Let's begin with the surface the binder covers. The target is a bacterial winged helix DNA-binding domain-containing protein, and the covered patch is mostly helical, with a greasy middle and charged side chains around its rim. Our starting design is a 70-residue minibinder with three helices. All the structures are generated by models, and every effect on binding is predicted from them rather than measured.

The target sequence is: MARELEQTARELQRLDQLLQHRARLGICVLLAGVDRMSFSRLKELLRLTDGNLGAQLRKLEDAGYLSVHKAFIERRPVSWYALTEQGTHALGVHLAGMEMLVKSVERGARGGDG

The starting binder is: DFNYDRFVRRFRRYLRRNGAPSLARIFDRLKRLYRRRYGDSDDDDDDDEDGLFIALLQAFVDALYDAARA

This is the structural model for those sequences.
């Protein structure tokens, strides 16, 4: 069991390099709780600059984790972002790995000094 | 527009469906801590709710990011 967890953690860290970036993780977390979100709302909630947010969204889109739909609201362009099935799955795998790491740390902190 | 309560319910459900119930409990604890820290401003809850949510999101994402590096 412990060796399988260590191997799984190594594989997740290798596969999840896109999600091992604070801003990209935050983008995917937000999108996992909604159907879609606009560029401006992502910027507000993540407190990112236009350039940084745009770059991270592009990296996630290029990897197939996000889709984008460009529309107009009151004659202003709006970009709407949503997780794809691939992005939803990739985030789920990443968070399952984090769950196992968190459980391991909690067990070590409480009982594992013994 | 953006509904914080709906987000919290949906993301918590997402965590549980993906085998991350401990993360869901951590998220709930962070929510309670940030609500207590910002106080209860009854008439100003909408503005406080944006700031509270941003702080909660950042704390949760930071905790996950730091755990991945441990």
């Amino acid at each position: 069991m412990a060796r399988e967890l260590e191997q799984t953690a190594r594989e997740l860290q290798r596969l999840d390099q896109l999600l091992q970036h604070r801003a990209r993780l935050g983008i995917c977390v937000l999108l996992a709780g909604v159907d879609r979100m606009s560029f401006s709302r992502l910027k507000e909630l993540l407190r990112l600059t236009d350039g940084n947010l745009g770059a991270q969204l592009r990296k996630l889109e290029d990897a197939g984790y996000l889709s984008v739909h460009k529309a107009f609201i009151e004659r202003r362009p709006v970009s709407w972002y949503a997780l794809t099935e691939q992005g939803t799955h990739a985030l789920g795998v990443h968070l399952a790995g984090m769950e196992m790491l968190v459980k391991s740390v909690e067990r070590g902190a409480r009982g594992g000094d013994g | 527009d953006f509904n914080y309560d709906r987000f919290v319910r949906r993301f918590r459900r997402y965590l549980r469906r993906n085998g991350a119930p401990s993360l869901a409990r951590i998220f709930d604890r962070l929510k309670r801590l940030y609500r207590r820290r910002y106080g209860d401003s009854d008439d100003d809850d909408d503005d406080d709710e944006d700031g509270l949510f941003i702080a909660l999101l950042q704390a949760f994402v930071d905790a996950l990011y730091d755990a991945a590096r441990a």

The target's Val29, Leu30, Leu45 and Leu95 make up much of that greasy middle, while its Arg22, Asp35, Arg41 and Glu99 supply charges. Each mutant is compared with the parent sequence, meaning the best design so far, and every replacement is in the binder.

## Mutant 1: Y14F, F53S and D62E

The binder's Tyr14 lies against the target's Ala32, Leu91 and Leu95 and hydrogen-bonds to the backbone at Thr88 and Gly92. Phe53 covers the target's Leu30 and Leu45, and Asp62 forms a salt bridge with its Arg22. When you put Y14F, F53S and D62E into the binder, predicted affinity holds, so we keep the parent sequence.

Phe14 keeps the same neighbours without the hydrogen bonds, Ser53 only grazes Leu45, and Glu62 finds no lasting partner. Either the lost contacts are dispensable or gains and losses cancel.

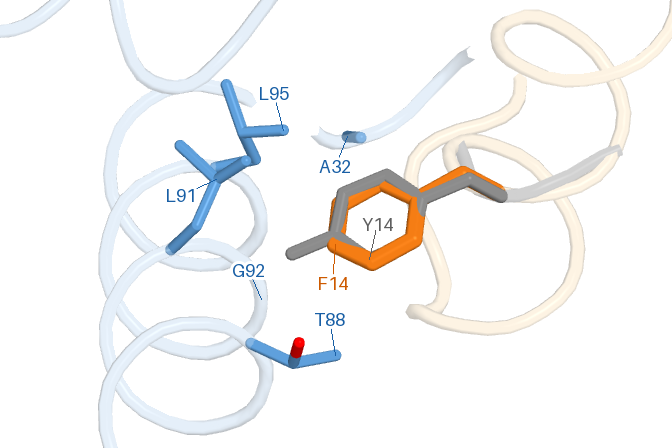
Y14F beside the target's Ala32, Thr88, Leu91, Gly92 and Leu95, with the old side chain gray, the new one orange and target residues blue. The close-ups each come from a single predicted structure, whose polar contacts are dashed; a bond that most other predictions lack is treated as absent in the text.

## Mutant 2: Y65R

Tyr65, on the binder's third helix, rests on the target's Gln20 and Arg22. The thing to know about Y65R is that it leaves the predicted interaction essentially alone, and it is not carried forward.

Arg65 still lies along Arg22, bringing like charges together. Perhaps water softens the repulsion at this edge of the site.

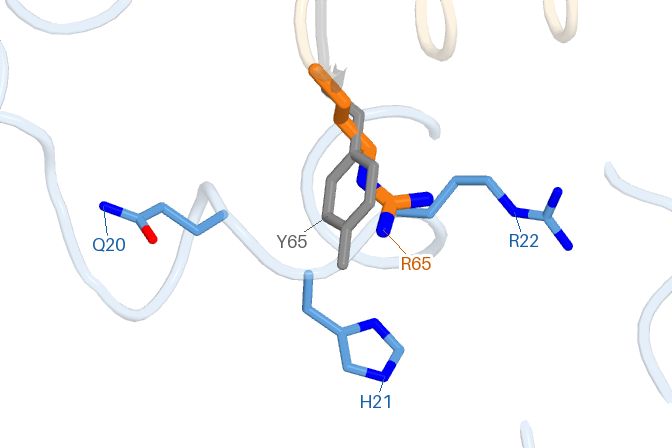
Y65R with the target's Gln20, His21 and Arg22.

## Mutant 3: N18K

Asn18, on the binder's first helix, touches the target's Gly92. As a variant of the parent sequence, N18K is predicted to be about equally effective, so asparagine stays.

Lys18 touches the same glycine, while the binder's Tyr14 slips off the target's Leu95. The added charge finds no salt bridge, which may be why it earns nothing.

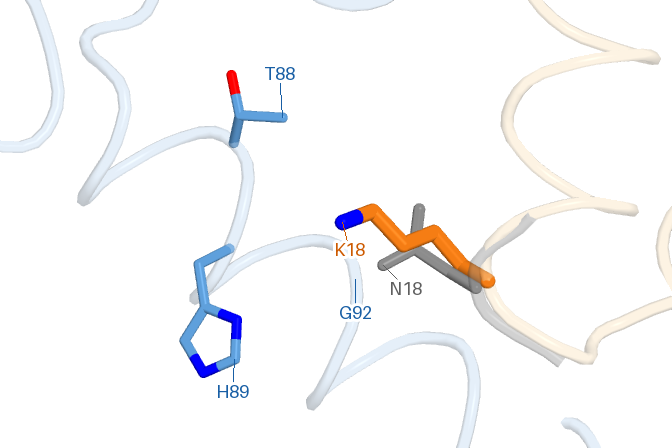
N18K with the target's Thr88, His89 and Gly92.

## Mutant 4: P21H

Pro21 opens the binder's second helix and leans on the target's Glu99. The P21H variant, modelled in complex with the target, seems no different as a binder, and the parent sequence stands.

Unlike proline, histidine has a backbone NH, and His21 makes a backbone hydrogen bond to Glu99. Meanwhile, the binder's Leu15 and Ala68 lose the target's Leu95 and Met98, respectively, possibly offsetting that bond.

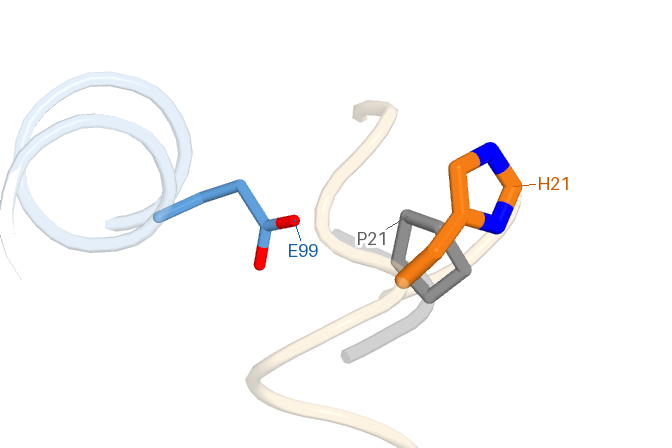
P21H with the target's Glu99.

## Mutant 5: R6Y, L23K and D62Q

The binder's Arg6 just brushes the target's Gly33, and Asp62 pairs with its Arg22. Leu23 nestles against the target's Leu95, Glu99 and Val102, with a backbone hydrogen bond to Glu99. Here is a binder carrying R6Y, L23K and D62Q, which is predicted to underperform the parent sequence by a wide margin. We discard it.

The model cannot place this mutant reliably, so there are no new contacts to read. Putting a lysine into largely greasy surroundings is a plausible cause, but we cannot separate it from the other replacements.

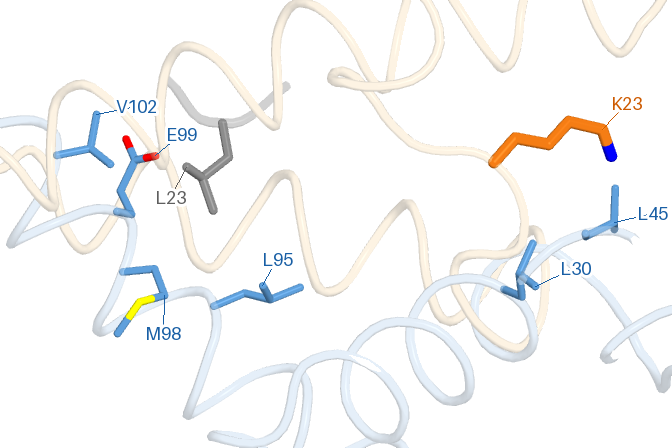
L23K laid onto the earlier design's pose, with the target's Leu30, Leu45, Leu95, Met98, Glu99 and Val102.

## Mutant 6: F7M

Phe7, on the binder's first helix, spreads over the target's Val29, Leu30 and Gly33. When you put F7M into the binder, predicted affinity falls, so phenylalanine stays.

Met7 reaches only the target's Val34, and the binder's Phe11 and Leu15 both come away from the target's Leu95. A flat ring probably suits the shallow surface over a glycine better than a flexible chain does.

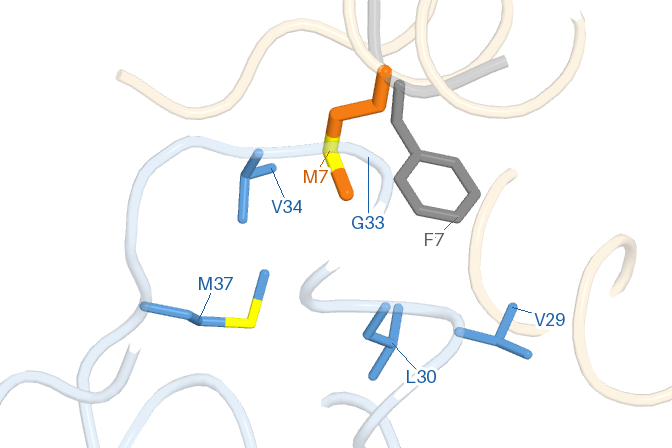
F7M with the target's Val29, Leu30, Gly33, Val34 and Met37.

## Mutant 7: Y14F, Y65F and A70Q

The binder's Tyr14 hydrogen-bonds to the target's backbone beside Leu91, Tyr65 rests on the target's Gln20 and Arg22, and the terminal Ala70 has no regular partner. The thing to know about Y14F, Y65F and A70Q together is that they strengthen the predicted interaction. This becomes the parent sequence.

Phe14 sits against the target's Ala32, Thr88, Leu91, Gly92 and Leu95, Phe65 adds the target's His21, and Gln70 stays free. Shedding hydroxyls may make the rings easier to bury, but no single replacement can take the credit.

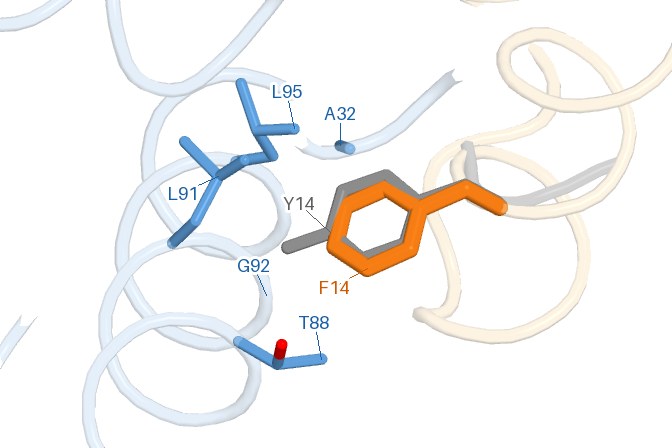
Y14F with the target's Ala32, Thr88, Leu91, Gly92 and Leu95.

## Mutant 8: F7Y

We return to the binder's Phe7, lying over the target's Val29, Leu30 and Gly33. As a variant of the parent sequence, F7Y is expected to bind about equally well, and we leave it behind.

Tyr7 keeps Leu30 and Gly33 and hydrogen-bonds to the backbone of Val29. Set beside the methionine result, this suggests that the ring is what counts.

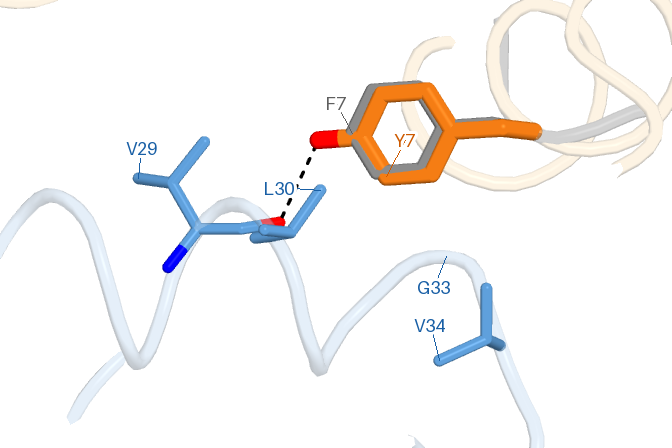
F7Y with the target's Val29, Leu30, Gly33 and Val34.

## Mutant 9: P21Q

The binder's Pro21 still leans on the target's Glu99. Modelled in complex with the target, the P21Q variant looks no different as a binder, so proline remains.

Gln21 makes the backbone hydrogen bond we saw with histidine. Apparently that bond alone is not enough to give an advantage.

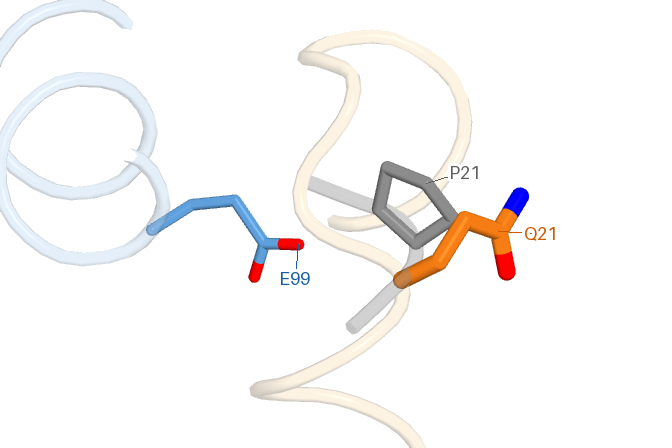
P21Q with the target's Glu99.

## Mutant 10: R10S, V61T and Q70E

The binder's Arg10 crosses the target's Gly33 and Val34 and forms a salt bridge with Asp35. Val61 touches the target's Arg22, and Gln70 has no settled contact. Carrying R10S, V61T and Q70E, the binder is predicted to underperform the parent sequence, and we drop all three.

Ser10 retains only Gly33, Thr61 shifts to the target's Leu25, and Glu70 remains unpaired. The missing salt bridge is a reasonable suspect, though a polar threonine beside a leucine could also cost something.

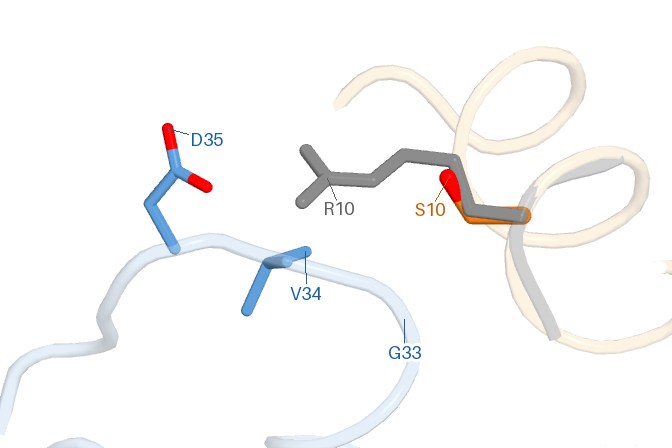
R10S with the target's Gly33, Val34 and Asp35.

## Mutant 11: F65E

The binder's Phe65 lies across the target's Gln20, His21 and Arg22. When you put F65E into the binder, computed affinity stays about level, and we keep phenylalanine.

Glu65 touches Arg22 and hydrogen-bonds to its backbone, without forming a salt bridge. Since either charge has now been tolerated here, this position looks permissive.

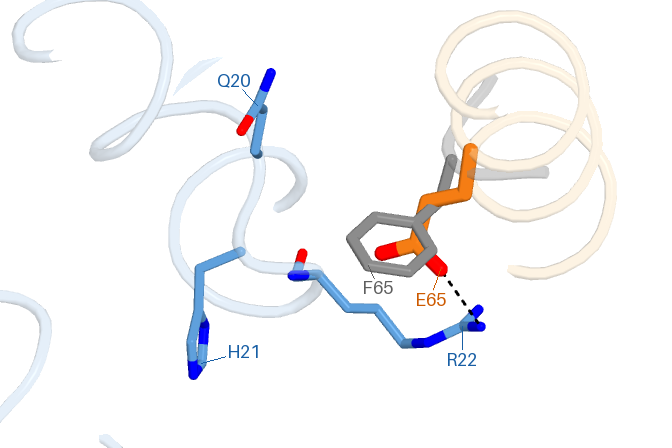
F65E with the target's Gln20, His21 and Arg22.

## Mutant 12: F7N, R10Y and L23G

The binder's Phe7 covers the target's Val29, Leu30 and Gly33, Arg10 pairs with its Asp35, and Leu23 meets its Leu95 and Glu99. The thing to know about F7N, R10Y and L23G is that together they greatly weaken the predicted interaction. The parent sequence stays.

The binder shifts on the target. Asn7 and Gly23 hold on to nothing, and Tyr10 scarcely reaches the target's Ala32. Several anchors seem to go at once, and glycine may also loosen the second helix, so the blame cannot be divided.

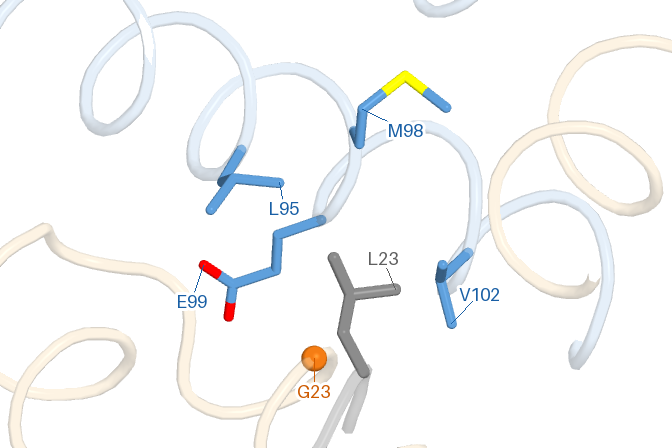
L23G with the target's Leu95, Met98, Glu99 and Val102.

## Mutant 13: I54V

Ile54, on the binder's third helix, touches the target's Leu45 and Arg47. As a variant of the parent sequence, I54V is predicted to be a stronger binder, and we carry it forward.

Val54 keeps both partners. In addition, the binder's Asp50 now reaches the target's Leu45, and Leu57 reaches its Val29. Removing one methyl group may let the helix settle more comfortably.

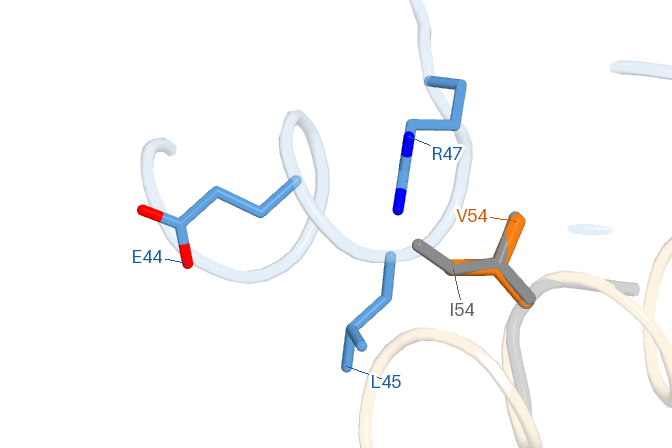
I54V with the target's Glu44, Leu45 and Arg47.

## Mutant 14: P21H

Now the binder's Pro21, still against the target's Glu99, is replaced in the updated background. The P21H variant, modelled with the target, appears to be a stronger binder and becomes the parent sequence.

His21 again makes a backbone hydrogen bond to Glu99, and the binder's Leu15 again loses the target's Leu95. This replacement was neutral earlier, and these contacts do not explain the difference. Its benefit may depend on the rest of the sequence.

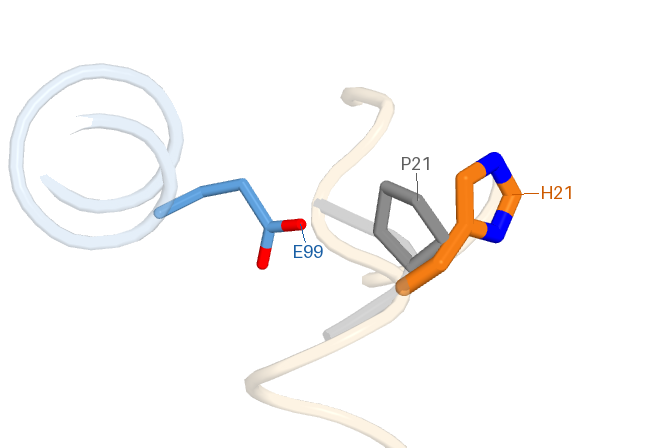
P21H with the target's Glu99.

## Mutant 15: V54I

The binder's Val54 sits against the target's Leu45 and Arg47. With V54I restoring the original residue, the binder is predicted to underperform the parent sequence, so valine stays.

Ile54 has the same partners, but the binder's Asp50 loses Leu45. New contacts elsewhere, including a hydrogen bond from the binder's Tyr4 to the target's Arg41, apparently fail to compensate. Both directions of this swap point to a better fit for valine.

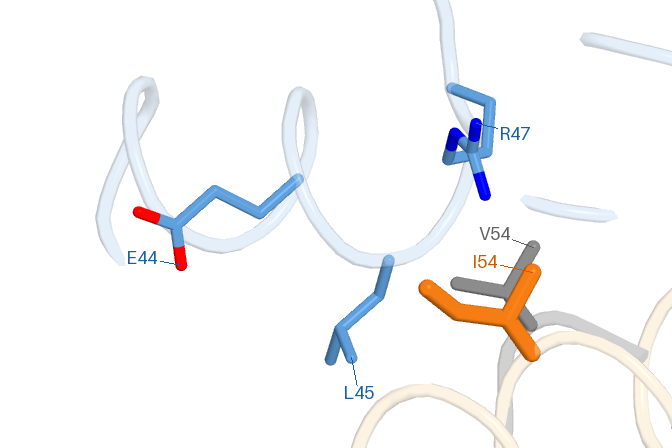
V54I with the target's Glu44, Leu45 and Arg47.

## Mutant 16: F11L

Phe11, on the binder's first helix, spans the target's Val29 and Leu95. When you put F11L into the binder, predicted affinity falls sharply, and we reject it.

Leu11 keeps Val29 but loses Leu95, and contacts along the third helix rearrange. Leucine is just as greasy, so the likely shortfall is in reach and shape: the ring bridges separate target helices.

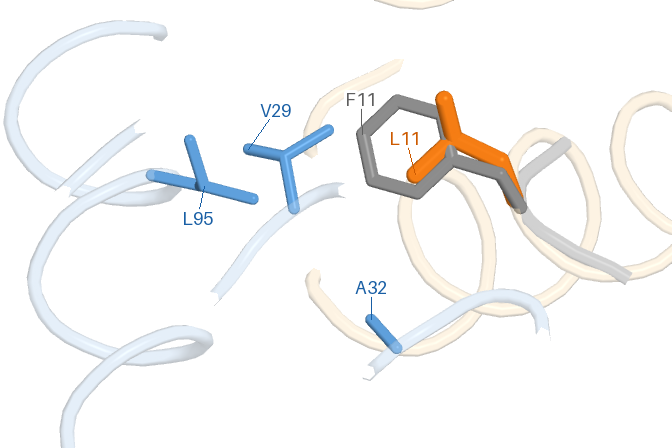
F11L with the target's Val29, Ala32 and Leu95.

## Mutant 17: L33R

Leu33, on the binder's second helix, makes no sustained contact with the target. The thing to know about L33R is that it leaves the predicted interaction much as it was. We keep leucine.

Arg33 also stays clear of the target, which probably explains why such a different side chain matters so little.

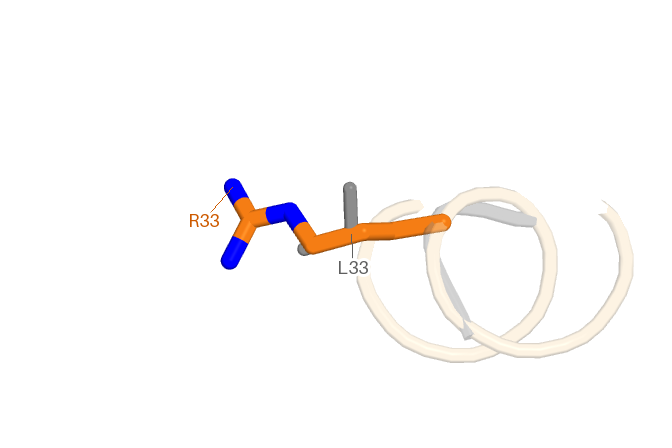
L33R, with no target residue near enough to be drawn.

## Mutant 18: F53R

The binder's Phe53 covers the target's Leu30 and Leu45. As a variant of the parent sequence, F53R is predicted to be a far weaker binder, so phenylalanine stays.

Arg53 finds no stable partner, and the binder's Asp50 loses Leu45. Serine was tolerated here alongside other replacements, so losing the ring may not be the whole story. A long, charged side chain probably fits poorly against these leucines.

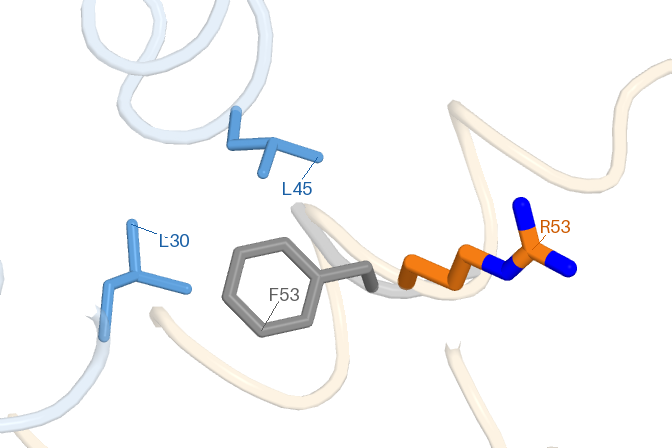
F53R with the target's Leu30 and Leu45.

## What this target wants

The best design overall is mutant 14, which carries Y14F, P21H, I54V, Y65F and A70Q. It is predicted to bind far better than the starting design, with a confidently modelled interface.

Its sequence is: DFNYDRFVRRFRRFLRRNGAHSLARIFDRLKRLYRRRYGDSDDDDDDDEDGLFVALLQAFVDALFDAARQ

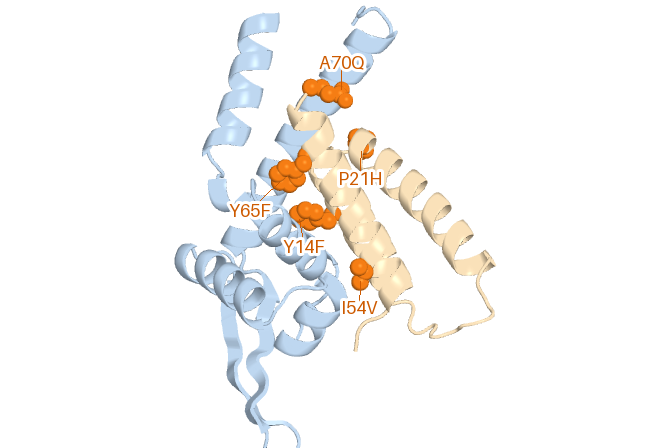
The whole final complex, with the target pale blue, the binder pale orange and the side chains that differ from the start as orange spheres.

The predictions favor aromatic rings over the target's greasy middle. The clearest cases are phenylalanine or tyrosine at binder position 7, over the target's Leu30 and Gly33, and phenylalanine at 11, bridging its Val29 and Leu95. Phe14 and Phe53 extend that cover, and valine is preferred to isoleucine at 54, beside the target's Leu45.

Around the rim, the modelled binder presents positions 21 to 23 to the target's Glu99 through backbone hydrogen bonds, with histidine at 21 helping in the later background. Keeping the binder's Leu23, and its Arg10 opposite the target's Asp35, looks prudent, although both were changed only alongside other replacements. Binder positions 18, 33 and 65 tolerate the charges tried.

Finally, the predictions argue against trading the rings at 7 and 11 for aliphatic chains, placing arginine at 53, or stripping several anchors at once. An extra contact does not by itself improve predicted binding; what this surface seems to reward is a close hydrophobic fit.